Q: A tryptophan sits in this site on a bacterial RelE/ParE family toxin, part of a type II toxin-antitoxin system.

The target sequence is: MTLPGTARVEAAPNFLANLEGAHAFFVLQDADTAAARLAKLKSELREMVAILSWSPGSGRPARFMGTKSAQTRLKTAAVEQLAEQAGLPSLREYVIDRHIVLYAHSDNTVVLLAIKHQRQLIYAADTLPNTD

The starting 67-residue minibinder is: NEEEEIIEFIQLLFKQFLNTKKKLIEKIEKGDDDDEEEIENLEYNLKQLILPLIKAFYLYKKIIESQ

Backbone model:
């Protein structure tokens, strides 16, 4: 994208791991269609990247930030650490077909943090520093 | 060029908007209350495209006015 005023978009390691997890899940469901499903997801992600680069604030505010359920808050602690590690002022979700992407952003930077299927309650956060 | 790039981007946004609107209408017309979350997500897909579209039209207008 060469349009003026675009933000830089990066993918955090956790987002890439989540994407590999989605591929593994597609294989488990139906190995014959998994490659096509992943290609479709990647195409949707490229379109999302173009939109977020153009307009980082397009996504909705992250929903888990507003939840009061004690169980949900415990399960999202690792995701909150990812958001804090990004060090950016805004945390949002971008909805695509069957998936939801968590990202942090400023006016000129977007960091993709996680991706989940819409039916999943929580994002998977594989935070490598946790050796306990 | 810049004008061609913004037109192509507007077309991308509009195509996504129409596709999402079609999915939302089909879900509502099916009348299945099975998944309020899916309808809510589709509505948010439409909302996600509004600000980018406005910003893109504004840039297009500026380009045309500068010619």
């Amino acid at each position: 994208m060469t349009l003026p005023g675009t933000a830089r978009v990066e993918a955090a390691p956790n987002f890439l791991a989540n994407l590999e997890g989605a591929h593994a899940f597609f294989v488990l469901q139906d190995a014959d269609t998994a490659a096509a499903r992943l290609a479709k997801l990647k195409s949707e992600l490229r379109e999302m990247v173009a939109i977020l680069s153009w307009s980082p604030g397009s996504g909705r505010p992250a929903r888990f930030m507003g939840t009061k359920s004690a169980q949900t808050r415990l399960k999202t602690a690792a995701v909150e650490q990812l958001a804090e590690q990004a060090g950016l002022p805004s945390l949002r979700e971008y909805v695509i077909d069957r998936h939801i992407v968590l990202y942090a952003h400023s006016d000129n930077t977007v960091v993709l943090l996680a991706i989940k299927h819409q039916r999943q309650l929580i994002y998977a956060a594989d935070t490598l520093p946790n050796t306990d | 060029n810049e004008e061609e790039e913004i037109i192509e981007f507007i077309q991308l946004l509009f195509k996504q908007f129409l596709n999402t609107k079609k999915k939302l209408i089909e879900k509502i017309e099916k009348g299945d209350d099975d998944d309020e979350e899916e309808i809510e997500n589709l509505e948010y897909n439409l909302k996600q495209l509004i600000l980018p579209l406005i910003k893109a039209f504004y840039l297009y207008k500026k380009i045309i006015e500068s010619q």

How do they meet?

A: All structures and binding effects here are computed, and none is measured. Both binder helices lie against target W54 and I51, and the second also reaches the target strand carrying Y94 and V95. Each variant is compared with the parent, the best design so far.

Q: Binder K23 pairs with target D97, L49 grazes I51 and Y94, and K55 rests on W54, hydrogen-bonding its backbone. What does K23R+L49F+K55W do?

A: It is predicted to weaken binding greatly. No reliable pose emerges, so contacts cannot explain why. The starting design remains the parent.

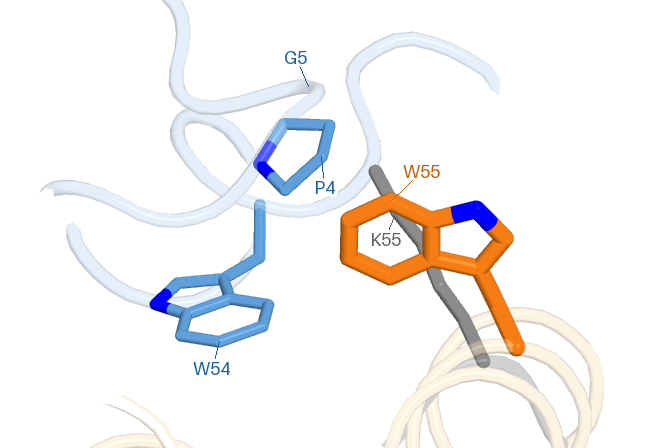
K55W near target P4 and W54, with the old side chain gray, the new one orange and target residues blue. Each close-up shows one of several predicted models, with close polar atoms joined by dashes; some don't hold up in repeat predictions, and the text doesn't count them.

Q: Binder E5 hydrogen-bonds target T2, Q48 bonds to V95's backbone, and L59 touches P4 and W54. What about E5H+Q48Y+L59M?

A: It comes out far behind in the prediction, with no dependable pose. Tyrosine may be unable to replace glutamine's backbone bond.

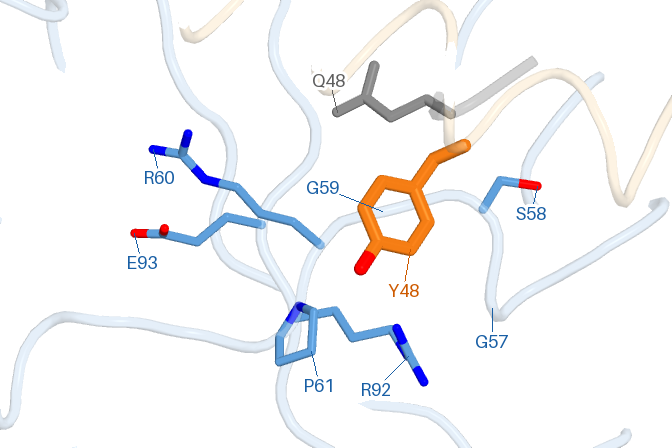
Q48Y beside target S58, G59 and R60.

Q: And L13F+A56I, where binder L13 meets target I51 and A56 meets W54?

A: The modelled interaction gets much weaker. The binder's placement is uncertain, but larger side chains might crowd this hydrophobic patch.

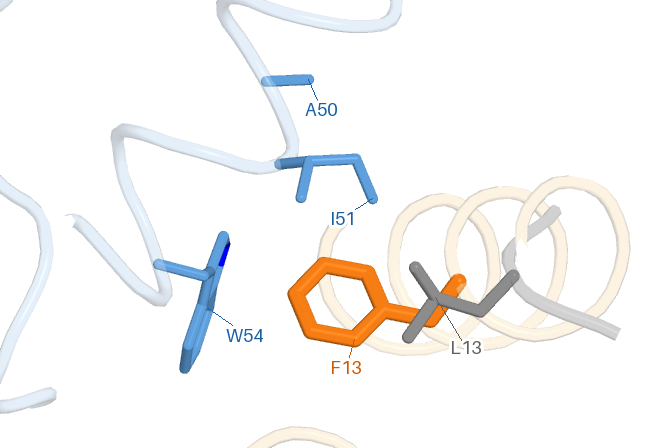
L13F near target A50, I51 and W54.

Q: Binder N41 hydrogen-bonds target R60 and Q118, while Y44 leans on R60. How does N41K+Y44D fare?

A: It is predicted to be harmless, without displacing the parent. K41 forms a salt bridge with target D97, and D44 with R60 and R63. These may merely offset the lost contacts.

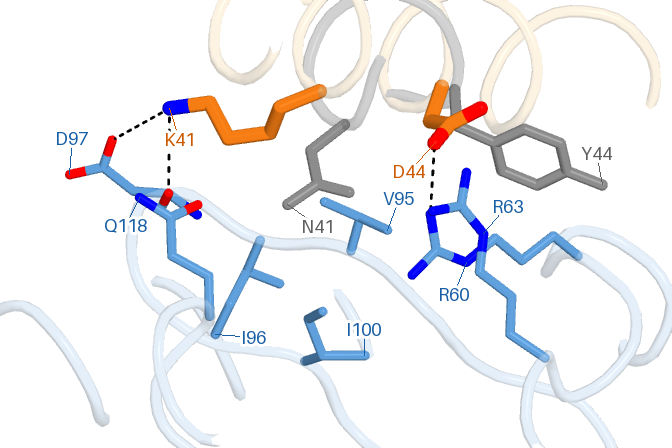
N41K+Y44D among target R60, R63, V95 and D97.

Q: Binder F9 nestles among target M1, L3, A50, I51 and W54, and E40 pairs with R63. What follows from F9Y+E40I?

A: The pair is expected to reduce affinity, and gives no trustworthy pose. Burying a hydroxyl or losing the salt bridge could be responsible.

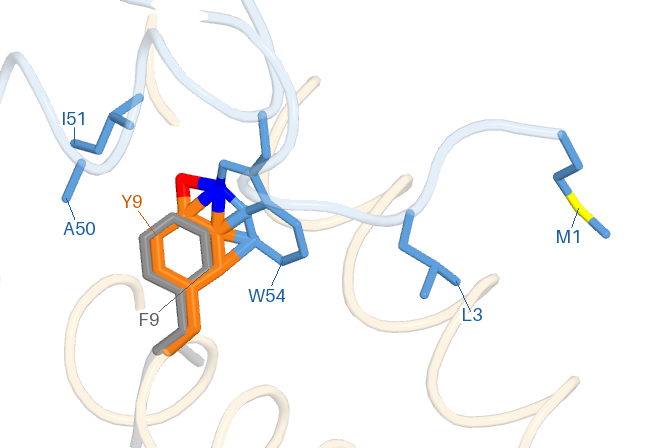
F9Y among target L3, I51 and W54.

Q: What about L13Y+Q48L, at the binder's contacts with target I51 and the V95 backbone?

A: It is predicted to be very harmful. The pose is unresolved, though leucine's side chain cannot make glutamine's hydrogen bond, which may contribute.

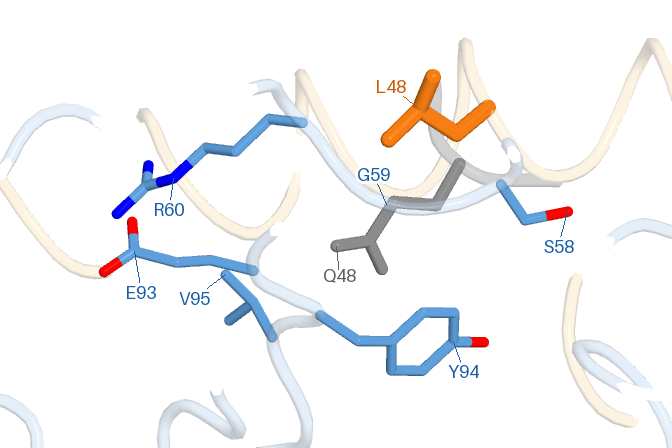
Q48L near target S58, Y94 and V95.

Q: Binder E5 bonds to target T2, and N45 lies against V95. What does E5K+N45K do?

A: It is predicted to strengthen binding and becomes the parent. K5 only brushes target T2 and L3, while K45 still contacts V95. These contacts offer no clear explanation.

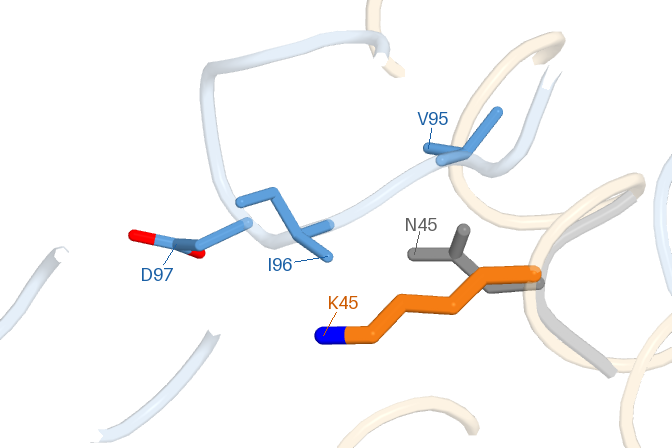
N45K beside target V95, I96 and D97.

Q: Binder E2 and K5 skim the target's N-terminal loop, and Q48 holds Y94 and V95. And E2M+K5R+Q48D?

A: The modelled interaction gets far weaker. M2 reaches target P4 and R5 reaches M1, but D48 bonds to the backbone of R60 instead of V95. Aspartate may be too short to hold the strand.

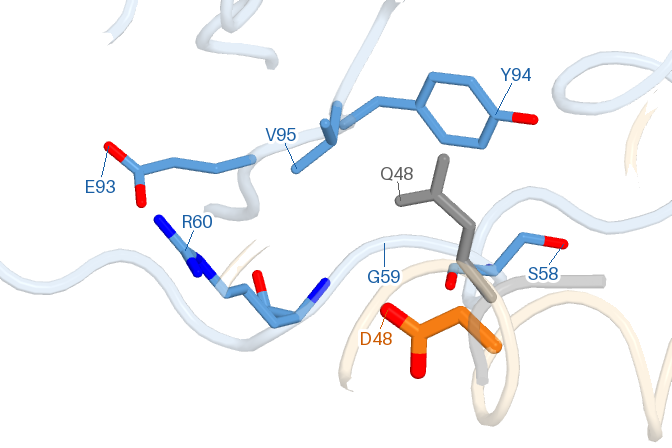
Q48D near target S58, G59, R60 and V95.

Q: Binder N41 now hydrogen-bonds target Q118, and K45 touches V95. How about N41Q+K45I?

A: This comes out ahead in the prediction, and both mutations carry forward. Q41 keeps the bond and adds packing against target Q118, while I45 covers V95 and I96. A longer amide and a branched hydrocarbon plausibly fit better, though their contributions cannot be separated.

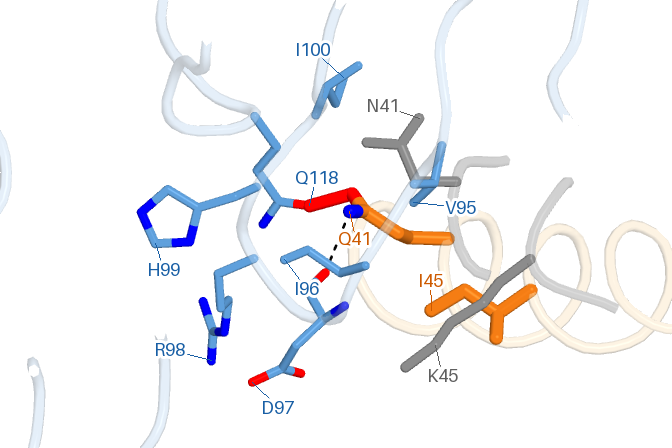
N41Q+K45I beside target V95, I96 and Q118.

Q: Binder E38 pairs with target R98, and K55 contacts W54 and S55. What of E38D+K55H?

A: Predicted binding is essentially unchanged, so the parent stays. D38 retains the salt bridge and bonds to target Q118, while H55 keeps the bond to W54's backbone. Preserving those polar links may be enough.

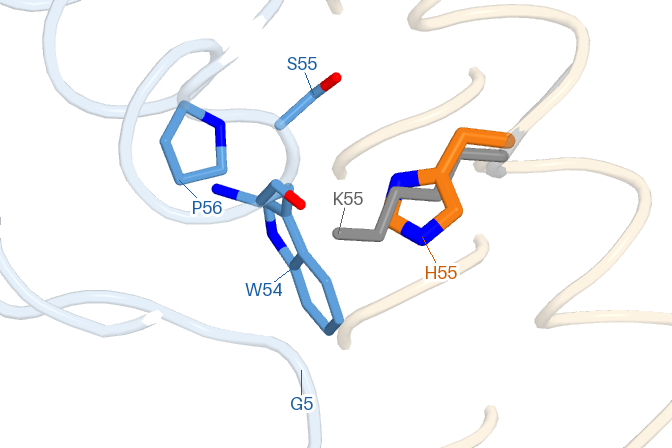
K55H near target W54 and S55.

Q: Binder Q41 bonds to target Q118, and P52 sits against I51 and S58. What happens with Q41N+P52L?

A: It is expected to reduce affinity sharply. The binder shifts, leaving N41 on target V95 and L52 on S55. Leucine may not fit where compact proline does, although the Q118 bond also disappears.

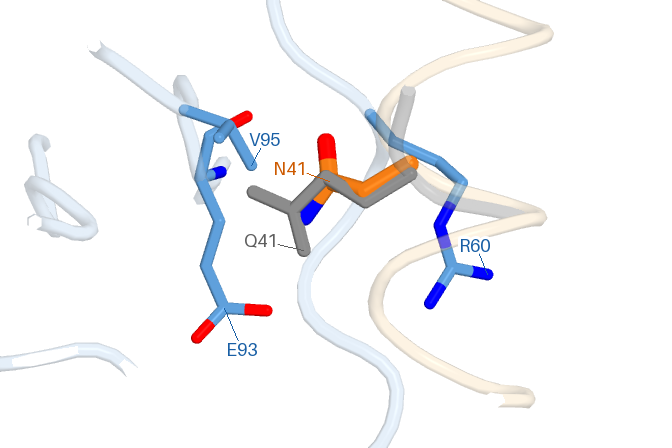
Q41N near target R60 and V95, with the old binder overlaid on the new pose.

Q: And Y44W+Q48M, where binder Y44 touches target R60 and V95, and Q48 bonds to V95's backbone?

A: It falls far behind in the prediction. W44 keeps tyrosine's partners, while M48 packs against the strand without the hydrogen bond, a plausible cause.

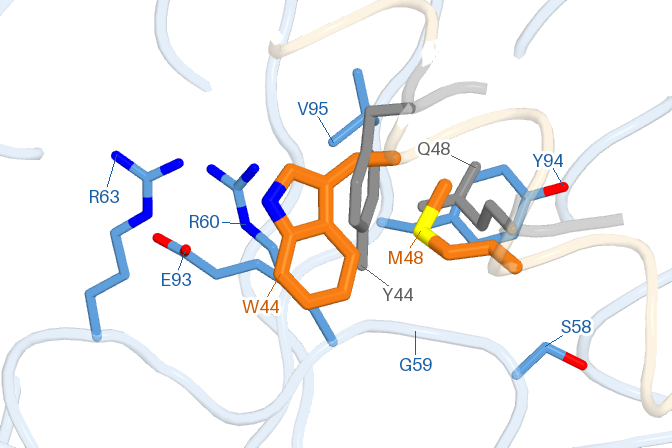
Y44W+Q48M among target R60, Y94 and V95.

Q: Binder L12 touches target E47, E37 grazes Q118, and E38 pairs with R98. What does L12F+E37R+E38Q do?

A: It is predicted to be highly harmful, and no convincing pose remains. Removing acids near target arginines might cost attraction, but the bulkier F12 could also matter.

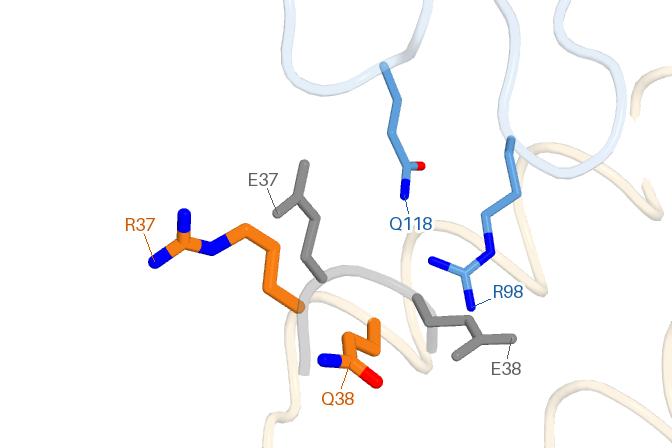
E37R+E38Q near target R98 and Q118, with the variant overlaid on the earlier pose.

Q: Binder K27 has no stable partner, while Q41 meets target Q118. How does K27Y+Q41N fare?

A: The modelled interaction gets weaker, although Y27 hydrogen-bonds target R98 and N41 still bonds to Q118. Elsewhere, binder K5 loses target W54 and K15 loses E47, which may contribute.

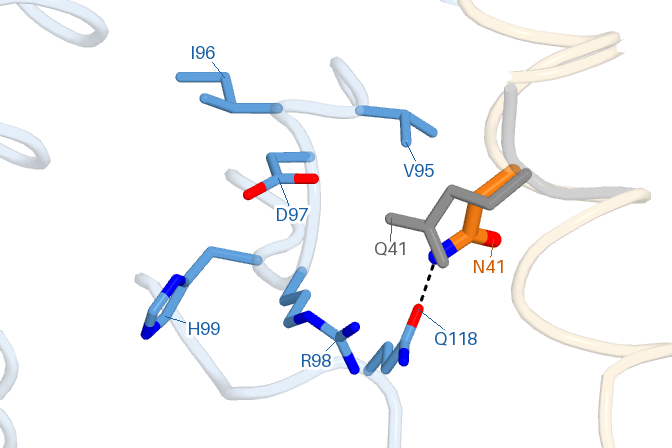
Q41N beside target V95, R98 and Q118.

Q: Binder K5 rests on target W54, I45 on V95 and I96, and Q48 on Y94 and V95. What about K5H+I45L+Q48V?

A: It is predicted to weaken binding severely. In a shifted pose, H5 skims target L3, L45 moves to I51, and V48 hardly reaches the loop around G57. Releasing the strand probably matters.

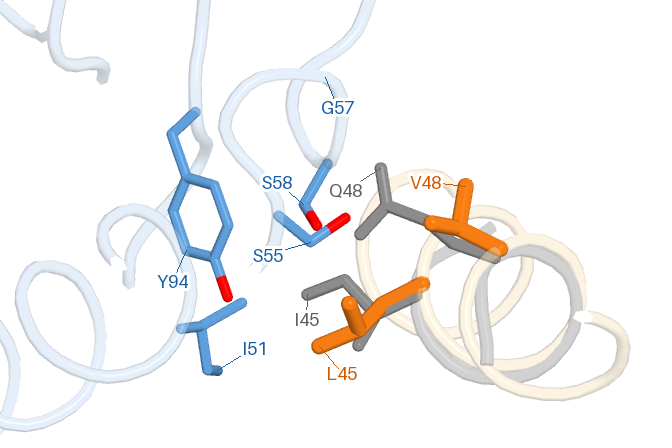
I45L+Q48V near target I51, S58 and Y94, with the old binder overlaid on the new pose.

Q: Binder K23 lies near the similarly charged target K40, and Q41 meets Q118. And K23R+Q41N?

A: It comes out behind in the prediction. R23 pairs with target D97, and N41 bonds to Q118 and D97's backbone. The first helix loses contacts with target L3, W54 and E47, perhaps outweighing those gains.

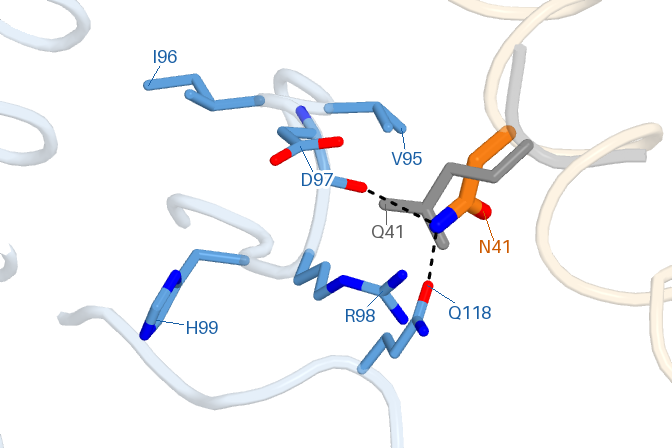
Q41N near target V95, D97 and Q118.

Q: Binder Q16 hydrogen-bonds target E47, N19 lacks a lasting contact, and Y44 touches R60 and V95. What does Q16V+N19R+Y44W do?

A: It is expected to enhance affinity and becomes the parent. V16 makes little contact, but R19 forms a salt bridge with target E47, and W44 lays a larger ring on R60 and V95. Either could help. Tolerance of W44 here also points to Q48M as the problem in Y44W+Q48M.

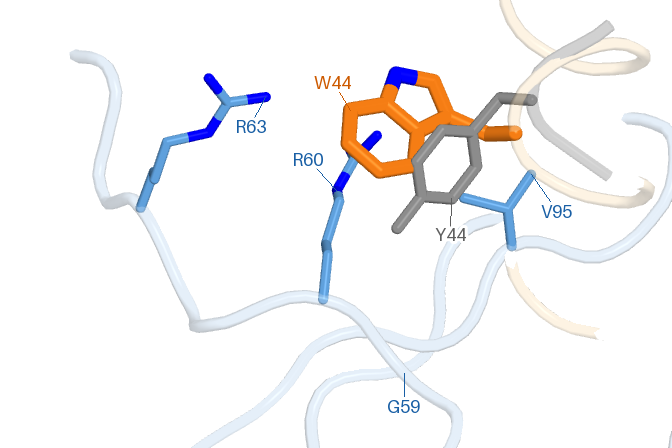
Y44W beside target R60 and V95.

Q: Binder F9 lies on target I51 and W54, and Q48 still bonds to V95. What of F9L+Q48M?

A: The modelled interaction gets much weaker. The binder moves, with L9 touching target L3 and W54, and M48 only S58. Losing both the aromatic ring and the backbone bond may loosen both helices' hold.

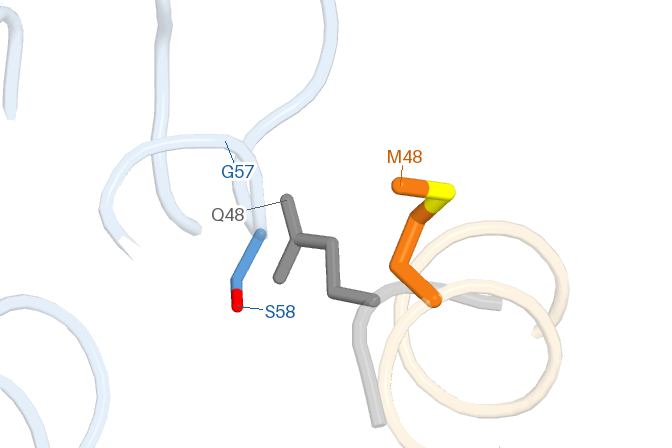
Q48M near target G57 and S58, with the old binder overlaid on the new pose.

Q: Binder Q41 bonds to target Q118, Q48 bonds to V95, and L59 covers L3, P4 and W54. How about Q41N+Q48M+L59E?

A: It is predicted to be very harmful. The pose changes: N41 bonds to target R60, M48 lacks the backbone bond, and E59 retains only W54. Salt bridges to target R98 and R119 also vanish, probably adding to the cost.

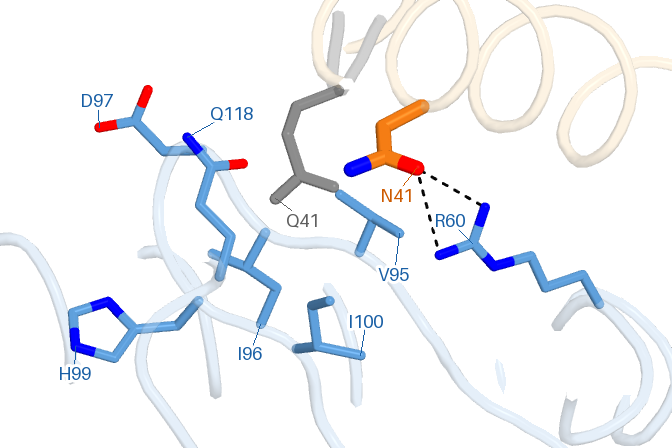
Q41N among target R60, V95 and Q118.

Q: Which design is best overall?

A: The one carrying E5K+Q16V+N19R+N41Q+Y44W+N45I, which comes out far ahead of the start in the prediction, with a confidently modelled interface.

Its sequence is: NEEEKIIEFIQLLFKVFLRTKKKLIEKIEKGDDDDEEEIEQLEWILKQLILPLIKAFYLYKKIIESQ

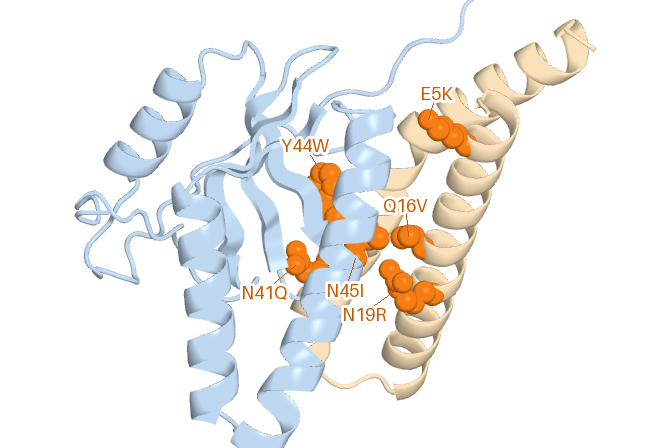
The final complex, with the target pale blue, the binder pale orange and side chains that differ from the start as orange spheres.

Q: What does this target want from a binder?

A: The predictions favor hydrophobic cover over target I51 and W54, supplied by binder I6, F9, L13, P52 and L59. Along the target strand, they favor glutamine at binder position 48 for the V95 backbone bond, an aromatic ring at 44 and isoleucine at 45, with glutamine at 41 reaching target Q118. Complementary charges border this core: binder K15 and R19 face target E47, while binder E37 and E38 face target R119 and R98.

They disfavor replacing binder Q48, shortening Q41 back to asparagine, altering F9, or enlarging L13 or P52. Because these mutations always come with others, each preference is an inference, with Q48 the best supported.